Mutations in a nanobody directed at a MazF family toxin

The target was the MazF family toxin component of a toxin-antitoxin system from Lentilactobacillus kisonensis.

Target sequence: MTASMKKNDVGLAYVEFDDGSGGKRRPVLIVEDRGSYYATFSITTKFSSKSKRIQSIYFEIHEWAASGLRRPSWIDVGHVVRLEKTIKIQYIGKLQINDAQRFLKFLKEHYPNNIES

Starting nanobody, numbered sequentially along the chain: QVQLQESGGGLVQAGGSLRLSCKASGITFSRYQTTWYRQAPGKERELVALINIYGSTKTVDSVKGRFTISRDNVQNTVYLEMNNLKPEDTAVYYCNAIYPYPLSDYWGQGTQVTVSS

A model of the two together, with the target as the first chain:
């Protein structure tokens, strides 16, 4: 696919499992175009089976269907995935405005200042 | 000022072992996803192993079972333990740290690993 992705777009891309045993196509949220790659967050439907610590940094998408997702879904901000621009990303939608506003607030609350000064 | 410094590279015989270190100043590794990359002459830089902010790790198939990534939060250091080294592991190894919000991305200068037959 040659179309450029934008911040808050939702796409489908091949993402390897954490243990390196393979992967599958799954939704990702485009965070930033870094020139040679897109920085993305994984989107998952697996929330209730995660520890409380992991759940605390998952963001619930309220309008997931309008964003092109088929099931209730969460953004995993603890897992940044680099997708080289040569990797095919299928556009399926974008984060809706109310969810995008809530997400920015969530990020500011959970990641205030990461550099000590 | 953020700095990542790799060490532990060198010349080693095939079948041997090395332990690479990436020591950080200006950031706390436990809040970052850290990745080891390598680049052989004439090749593109490739991911070797990562450790996310949850402490979960991933290694690529070509080094699975031979390389292990770990993090020491007390010493603020990420390691790559490399065993059963092969000549094709010869490369400059780079440490990368990425923080999800605001998106912050840091690289070390690299350390040379040379595996002789």
């Amino acid at each position: 696919m040659t179309a450029s992705m934008k911040k808050n777009d939702v796409g489908l891309a091949y993402v390897e499992f954490d243990d390196g045993s393979g992967g599958k196509r799954r939704p990702v949220l485009i965070v930033e175009d870094r020139g040679s790659y897109y920085a993305t967050f994984s989107i998952t439907t697996k929330f209730s089976s995660k520890s409380k610590r992991i759940q605390s940094i998952y963001f619930e998408i309220h309008e997931w269907a309008a964003s092109g997702l088929r099931r209730p879904s969460w953004i995993d901000v603890g897992h940044v995935v680099r997708l080289e621009k040569t990797i095919k990303i299928q556009y399926i939608g974008k984060l809706q405005i109310n969810d995008a506003q809530r997400f920015l607030k969530f990020l500011k609350e959970h990641y205030p200042n990461n550099i000590e000064s | 000022q953020v700095q990542l410094q790799e060490s532990g590279g060198g010349l080693v015989q095939a079948g041997g072992s090395l332990r690479l270190s990436c020591k950080a100043s200006g950031i706390t590794f436990s809040r970052y996803q850290t990745t080891w990359y390598r680049q052989a002459p004439g090749k593109e830089r490739e991911l070797v192993a990562l450790i996310n902010i949850y402490g979960s790790t991933k290694t690529v198939d070509s080094v699975k079972g031979r390389f292990t990534i770990s993090r020491d939060n007390v010493q603020n250091t990420v390691y790559l333990e490399m065993n059963n080294l092969k000549p094709e592991d010869t490369a400059v190894y780079y440490c990368n740290a990425i923080y999800p919000y605001p998106l912050s991305d840091y690289w070390g200068q690299g350390t040379q690993v040379t595996v002789s037959s």

All structures and binding outcomes described here were computed, and none was measured.

The first variant carried Asn52→Gly in CDR2, where the asparagine only grazed target Asp18 and Gly78. It was predicted to bind better than the starting design and became the reference. Gly52 lay at the edge of target His79, which gained a hydrogen bond from binder Ser56, while binder Thr28 and Tyr99 bonded to target Glu116 and the Pro112 backbone, respectively. Removing the side chain may have let the loops settle differently, although binder Tyr54 and Lys58 gave up some contacts.

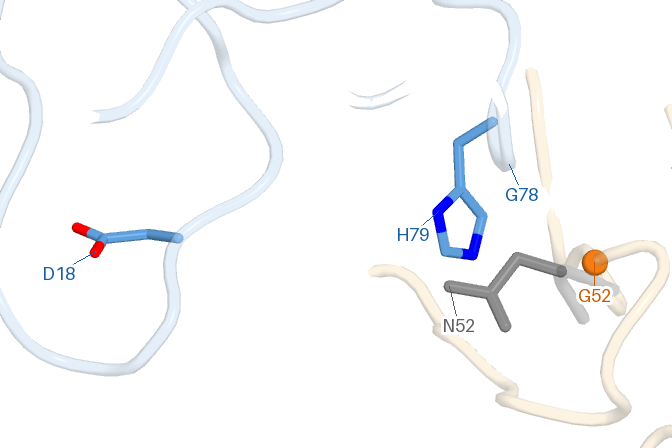
Asn52→Gly beside target Asp18, Gly78 and His79, with the old side chain gray, the new residue orange and the target blue. In every panel, a dashed line is a polar contact in that particular model; some don't hold up in repeat predictions, and the text doesn't count them.

Next came Ile27→Val + Asn96→Arg + Asp105→Pro. Ile27 in CDR1 brushed target Ile115 and Glu116. In CDR3, Asn96 lay near target Arg82, and Asp105 formed a salt bridge with that arginine and a hydrogen bond with target Tyr37. The modelled interaction became far weaker, and the nanobody could not be placed reliably. Removing an acid and adding a positive charge near Arg82 was a plausible cause, though the mutations were not separated.

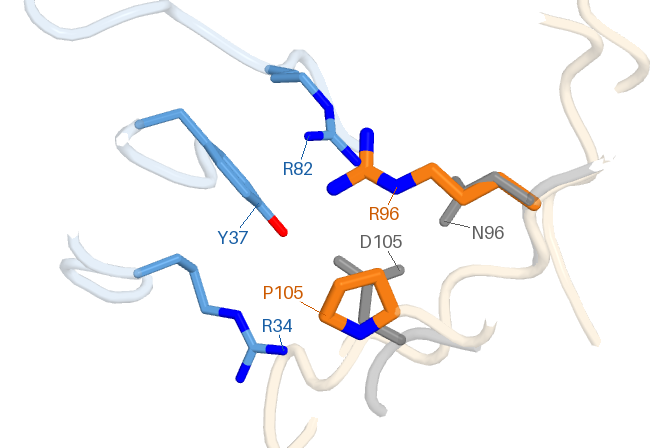
Asp105→Pro and Asn96→Arg, overlaid on the reference pose, with target Arg34, Tyr37 and Arg82.

Arg31→Val + Asn96→Asp + Leu103→Pro altered a CDR1 arginine paired with target Glu116, the asparagine near target Arg82, and a CDR3 leucine resting on target Glu32, Arg34 and Ala39. Predicted binding was about the same, and the reference was kept. Val31 and Asp96 made no lasting contact, but Pro103 lay against target Val31, Glu32 and Ala39 and bonded through its backbone to Arg34. Proline apparently covered much the same patch as leucine.

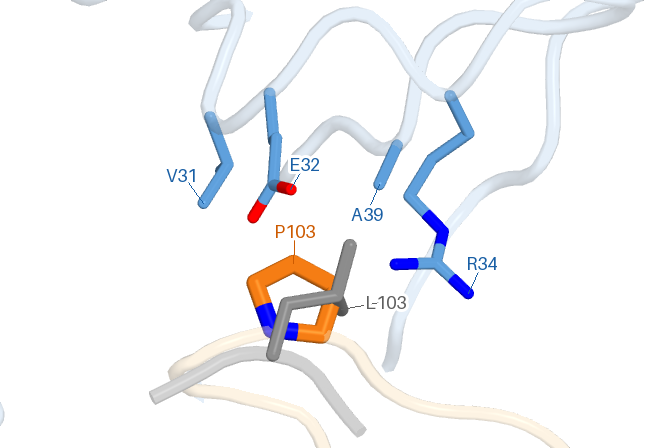
Leu103→Pro with target Val31, Glu32, Arg34 and Ala39.

Pro100→Arg replaced a CDR3 residue nestled against target Phe41, Val80 and Tyr111. It was predicted to destabilize the complex greatly, and no dependable pose emerged. This largely nonpolar patch probably suited a compact ring much better than a long, charged side chain.

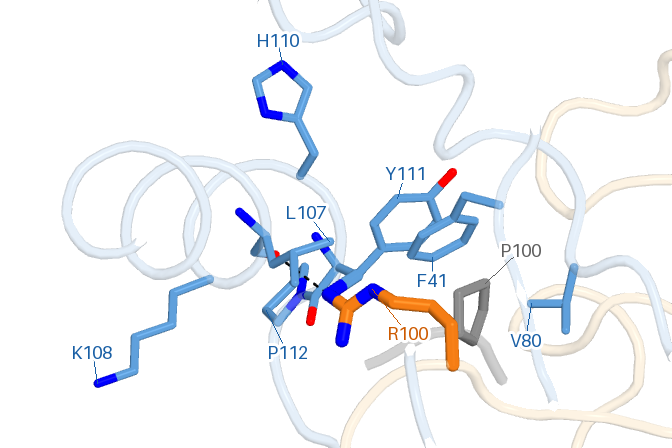
Pro100→Arg among target residues including Phe41, Val80 and Tyr111.

Gly26→His added a side chain in CDR1, where glycine skimmed the target's terminal Ile115, Glu116 and Ser117. The modelled interaction was essentially unchanged, and the mutation was not retained. His26 only brushed Glu116, and contacts gained elsewhere seemed to balance those lost.

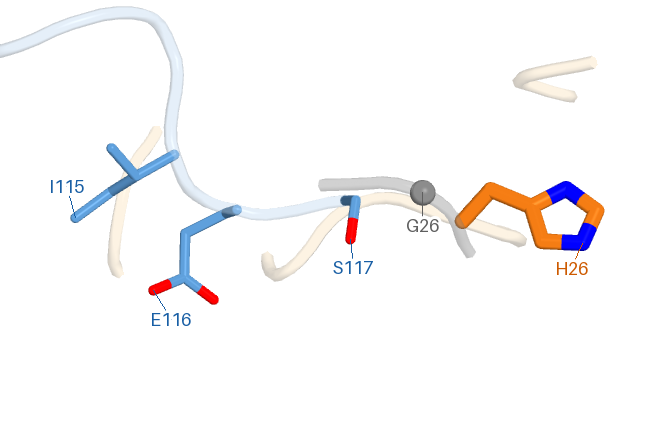
Gly26→His near target Ile115, Glu116 and Ser117.

Gly26→Ser + Thr28→Ser changed the same glycine along with a CDR1 threonine hydrogen-bonded to target Glu116. The pair was expected neither to help nor to hurt, so the reference stood. Neither serine held a steady contact, while binder Asn96 gained a hydrogen bond to target Arg82. The threonine's bond appeared dispensable.

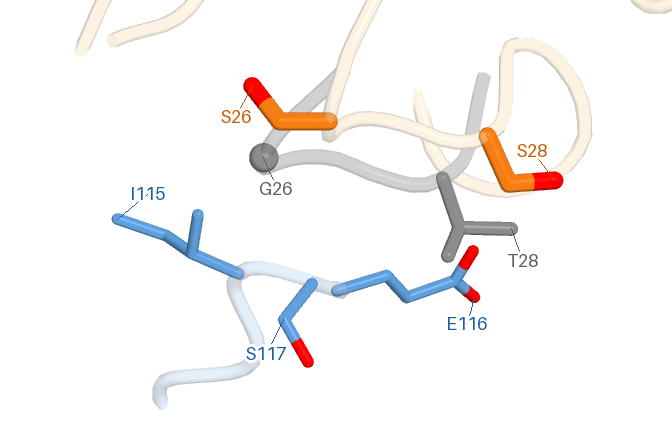
Gly26→Ser + Thr28→Ser near target Ile115, Glu116 and Ser117.

Gly26→Arg put a positive charge at that lightly touching position beside the target's tail. Predicted binding stayed level with the reference, which was kept. Arg26 hydrogen-bonded to the backbone of target Glu116, but other contacts lapsed, including that of binder Trp107 with target Arg82. Bonds to a presumably mobile chain end may have been worth little.

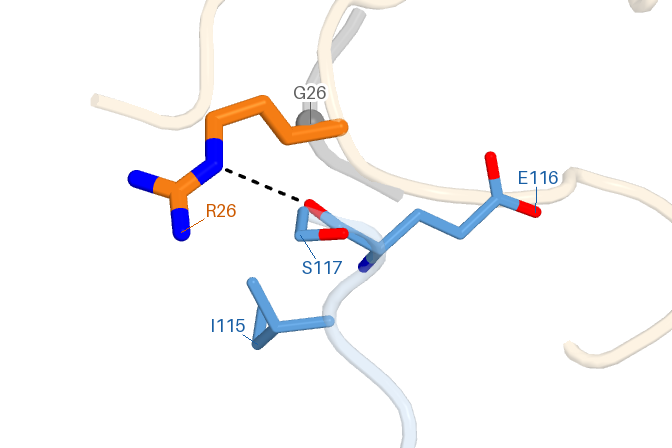
Gly26→Arg with target Ile115, Glu116 and Ser117.

Tyr101→Ile removed a CDR3 ring that lay across target Leu104, Leu107 and Tyr111. The variant was equivalent by the score and was not adopted. Ile101 kept only the Leu107 contact, and binder Tyr54 gained a hydrogen bond to target His110. A smaller hydrophobic group thus seemed adequate against this helix.

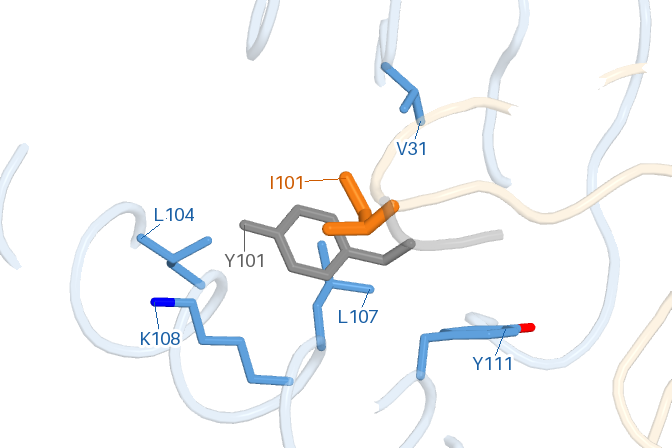
Tyr101→Ile with target Val31, Leu104, Leu107, Lys108 and Tyr111.

Gly26→Met placed a flexible, nonpolar chain where glycine grazed the end of the target. It made no appreciable difference to predicted binding, and glycine stayed. Met26 scarcely reached target Glu116. Together with histidine, serine and arginine, it suggested a position too peripheral to discriminate among side chains.

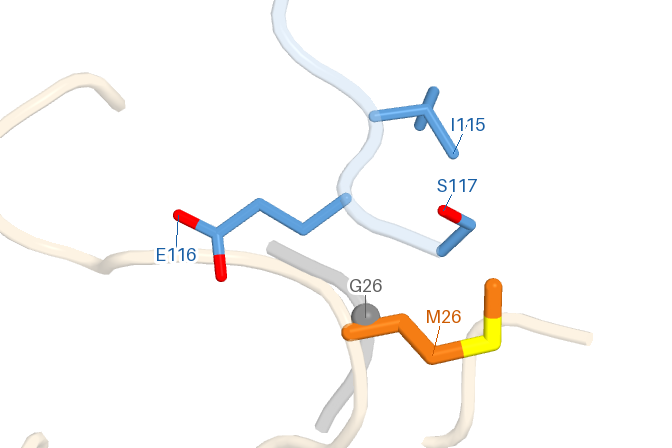
Gly26→Met beside target Ile115, Glu116 and Ser117.

Ile53→Gln + Leu103→Glu made two aliphatic residues polar: Ile53 of CDR2, which leaned on target Tyr111, and Leu103, which covered target Glu32, Arg34 and Ala39. The variant was predicted to bind far worse, with no trustworthy pose. Lost hydrophobic packing at either site, or repulsion between Glu103 and target Glu32, could have been responsible.

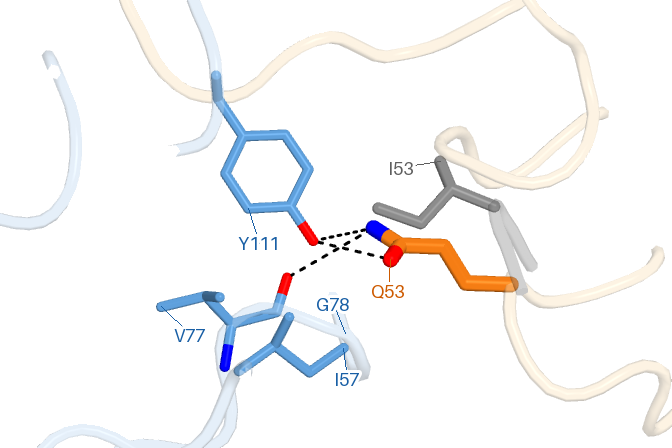
Ile53→Gln with target Ile57, Val77, Gly78 and Tyr111.

Tyr99→Arg exchanged a CDR3 residue that touched target Tyr111 and hydrogen-bonded to the Pro112 backbone. The modelled interaction grew stronger, and this variant became the reference. Arg99 formed a salt bridge with target Glu116, which lost its bond to binder Thr28. A long, basic side chain may have suited the acidic tail when presented from this position.

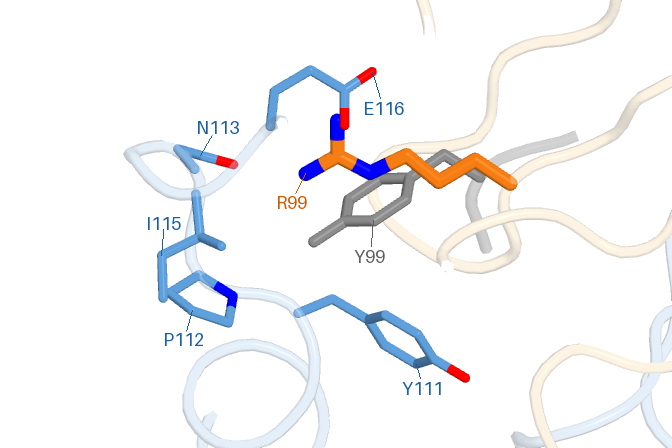
Tyr99→Arg with target Tyr111, Pro112, Asn113, Ile115 and Glu116.

Gly52→Asn + Thr59→Ser, both in CDR2, restored the original asparagine and trimmed a threonine. Gly52 had marginal contact with target His79, as did Thr59 with target Phe17. The pair was predicted to stabilize the complex and was carried forward. Asn52 now hydrogen-bonded to target His79 and the Gly78 backbone, and binder Gln33 and Lys58 settled against target Val80 and His79, respectively. Ser59 had no stable contact, and Arg99 lost its salt bridge. Since glycine had been favored earlier, the value of asparagine probably depended on its surroundings, although the serine's share could not be separated.

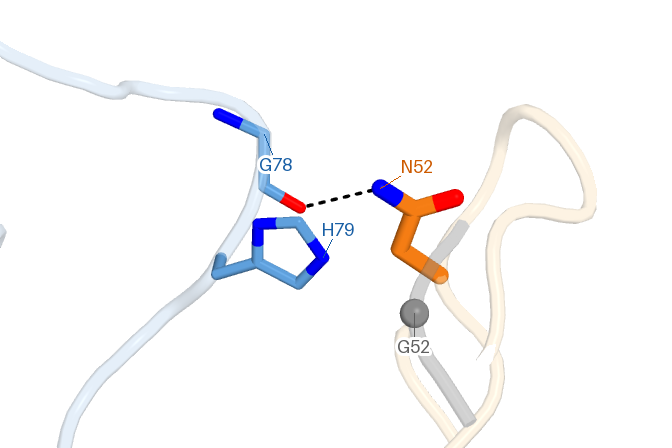
Gly52→Asn with target Gly78 and His79.

Tyr54→Arg replaced a CDR2 ring that contacted target Ile57 and His110 and hydrogen-bonded to the latter. The variant was far inferior by the score and was dropped. Arg54 retained only Ile57, while binder Lys58 and Trp107 came away from target His79 and Arg82. The arginine seemingly surrendered the ring's interactions without finding polar partners in this setting.

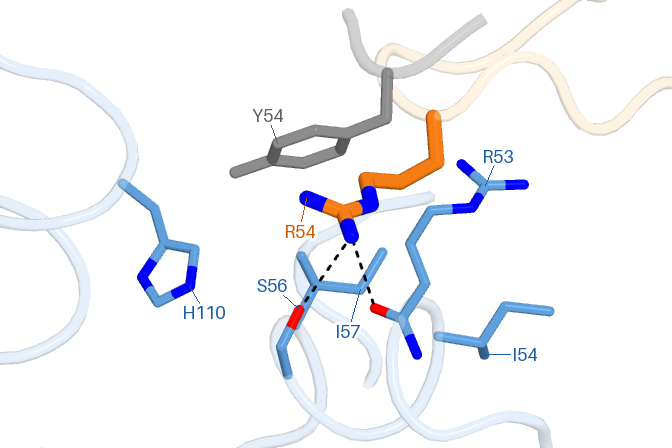
Tyr54→Arg with target Arg53, Ile54, Ser56, Ile57 and His110.

Asp105→Asn neutralized the CDR3 acid that engaged target Tyr37 and Arg82. It was expected to hurt severely, and the binding pose became uncertain. Because asparagine is nearly the same size as aspartate and can still form hydrogen bonds, the result pointed to the negative charge as the feature that mattered.

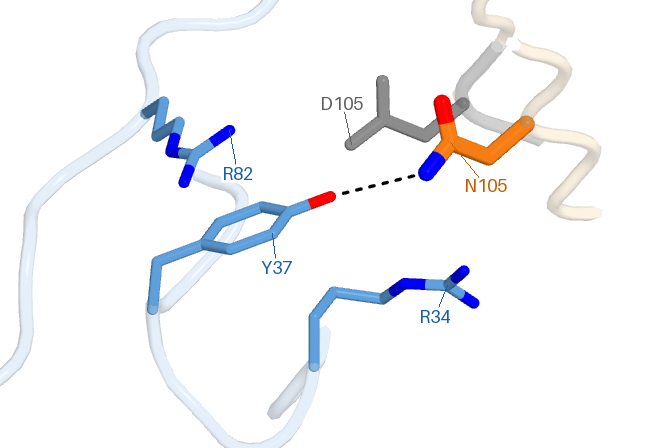
Asp105→Asn with target Arg34, Tyr37 and Arg82.

Phe29→Leu + Ile53→Phe + Tyr54→Arg changed a CDR1 residue with no steady target contact, the isoleucine on target Tyr111, and the tyrosine on target Ile57 and His110. The combination was predicted to bind better and became the reference. Leu29 remained uninvolved, and Phe53 kept the Tyr111 contact. Arg54 now lay along target Arg53 and Ile57, hydrogen-bonding to Ser56 and Arg53 despite the nearby like charge. Binder Leu47 and Leu50 also gained contacts with target Glu16 and Phe17, respectively. As arginine alone had been unfavorable, one or both companions presumably changed its setting, perhaps through the bulk of the adjacent Phe53.

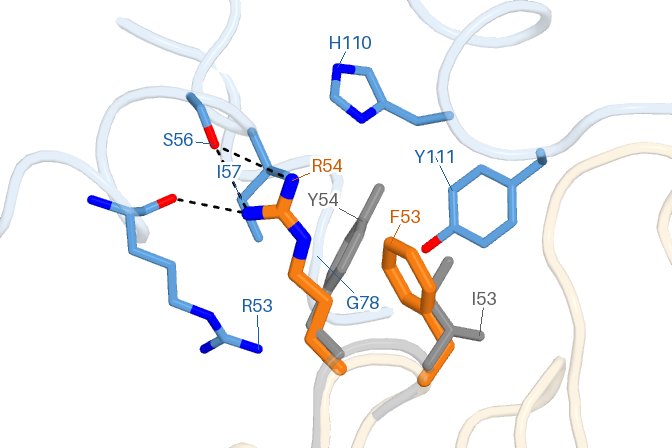
Tyr54→Arg and Ile53→Phe with target Arg53, Ser56, Ile57, Gly78, His110 and Tyr111.

Arg54→Tyr + Ser59→Thr + Tyr101→Phe altered the arginine bonded to target Arg53 and Ser56, a serine just reaching target Phe17, and the CDR3 ring on target Leu104, Leu107 and Lys108. The modelled interaction weakened sharply, and the reference stood. Phe101 kept those contacts and added target Tyr111, but Tyr54 lay on target Arg53 and Ile57 without hydrogen bonds, and binder Leu47 and Leu50 left the target's Glu16–Phe17 loop. These losses offered a likely explanation, though no single mutation could be blamed.

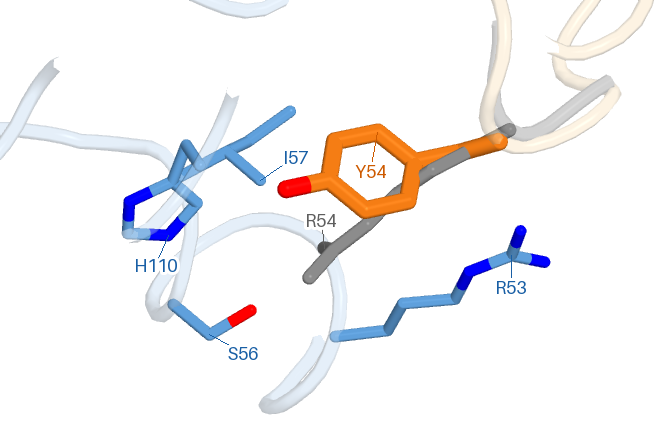
Arg54→Tyr with target Arg53, Ser56, Ile57 and His110.

The best design overall therefore carried Phe29→Leu + Ile53→Phe + Tyr54→Arg + Thr59→Ser + Tyr99→Arg. It was predicted to bind far better than the starting nanobody, with a confidently modelled interface.

Final sequence: QVQLQESGGGLVQAGGSLRLSCKASGITLSRYQTTWYRQAPGKERELVALINFRGSTKSVDSVKGRFTISRDNVQNTVYLEMNNLKPEDTAVYYCNAIRPYPLSDYWGQGTQVTVSS

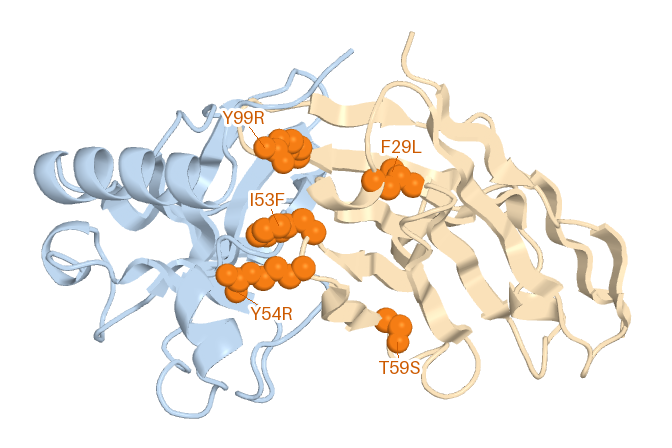
The final complex, with the target pale blue, the binder pale orange and side chains that differ from the start as orange spheres.

For this target, the predictions favored a CDR3 with an acid at binder position 105, facing target Arg82 and Tyr37, and a compact, nonpolar proline at 100, against target Phe41, Val80 and Tyr111. Hydrophobic packing at 101 and 103 allowed more latitude, with isoleucine and proline tolerated, respectively. Arginine was preferred at 99, where it finally lay against target Tyr111 and Ile115 and bonded to the Pro112 backbone, so its earlier salt bridge was not a fixed feature.

In CDR2, the predictions favored a hydrophobic residue at 53 against target Tyr111, and hydrogen bonding from 52 to target Gly78 and His79 and from 54 to the helix bearing target Arg53 and Ser56. Asn52 and Arg54 came out ahead only in company with other mutations. Changing binder position 26 brought no predicted gain. The changes to avoid were neutralizing Asp105, putting arginine at 100, making 53 and 103 polar together, and exchanging residue 54 without regard to its neighbors.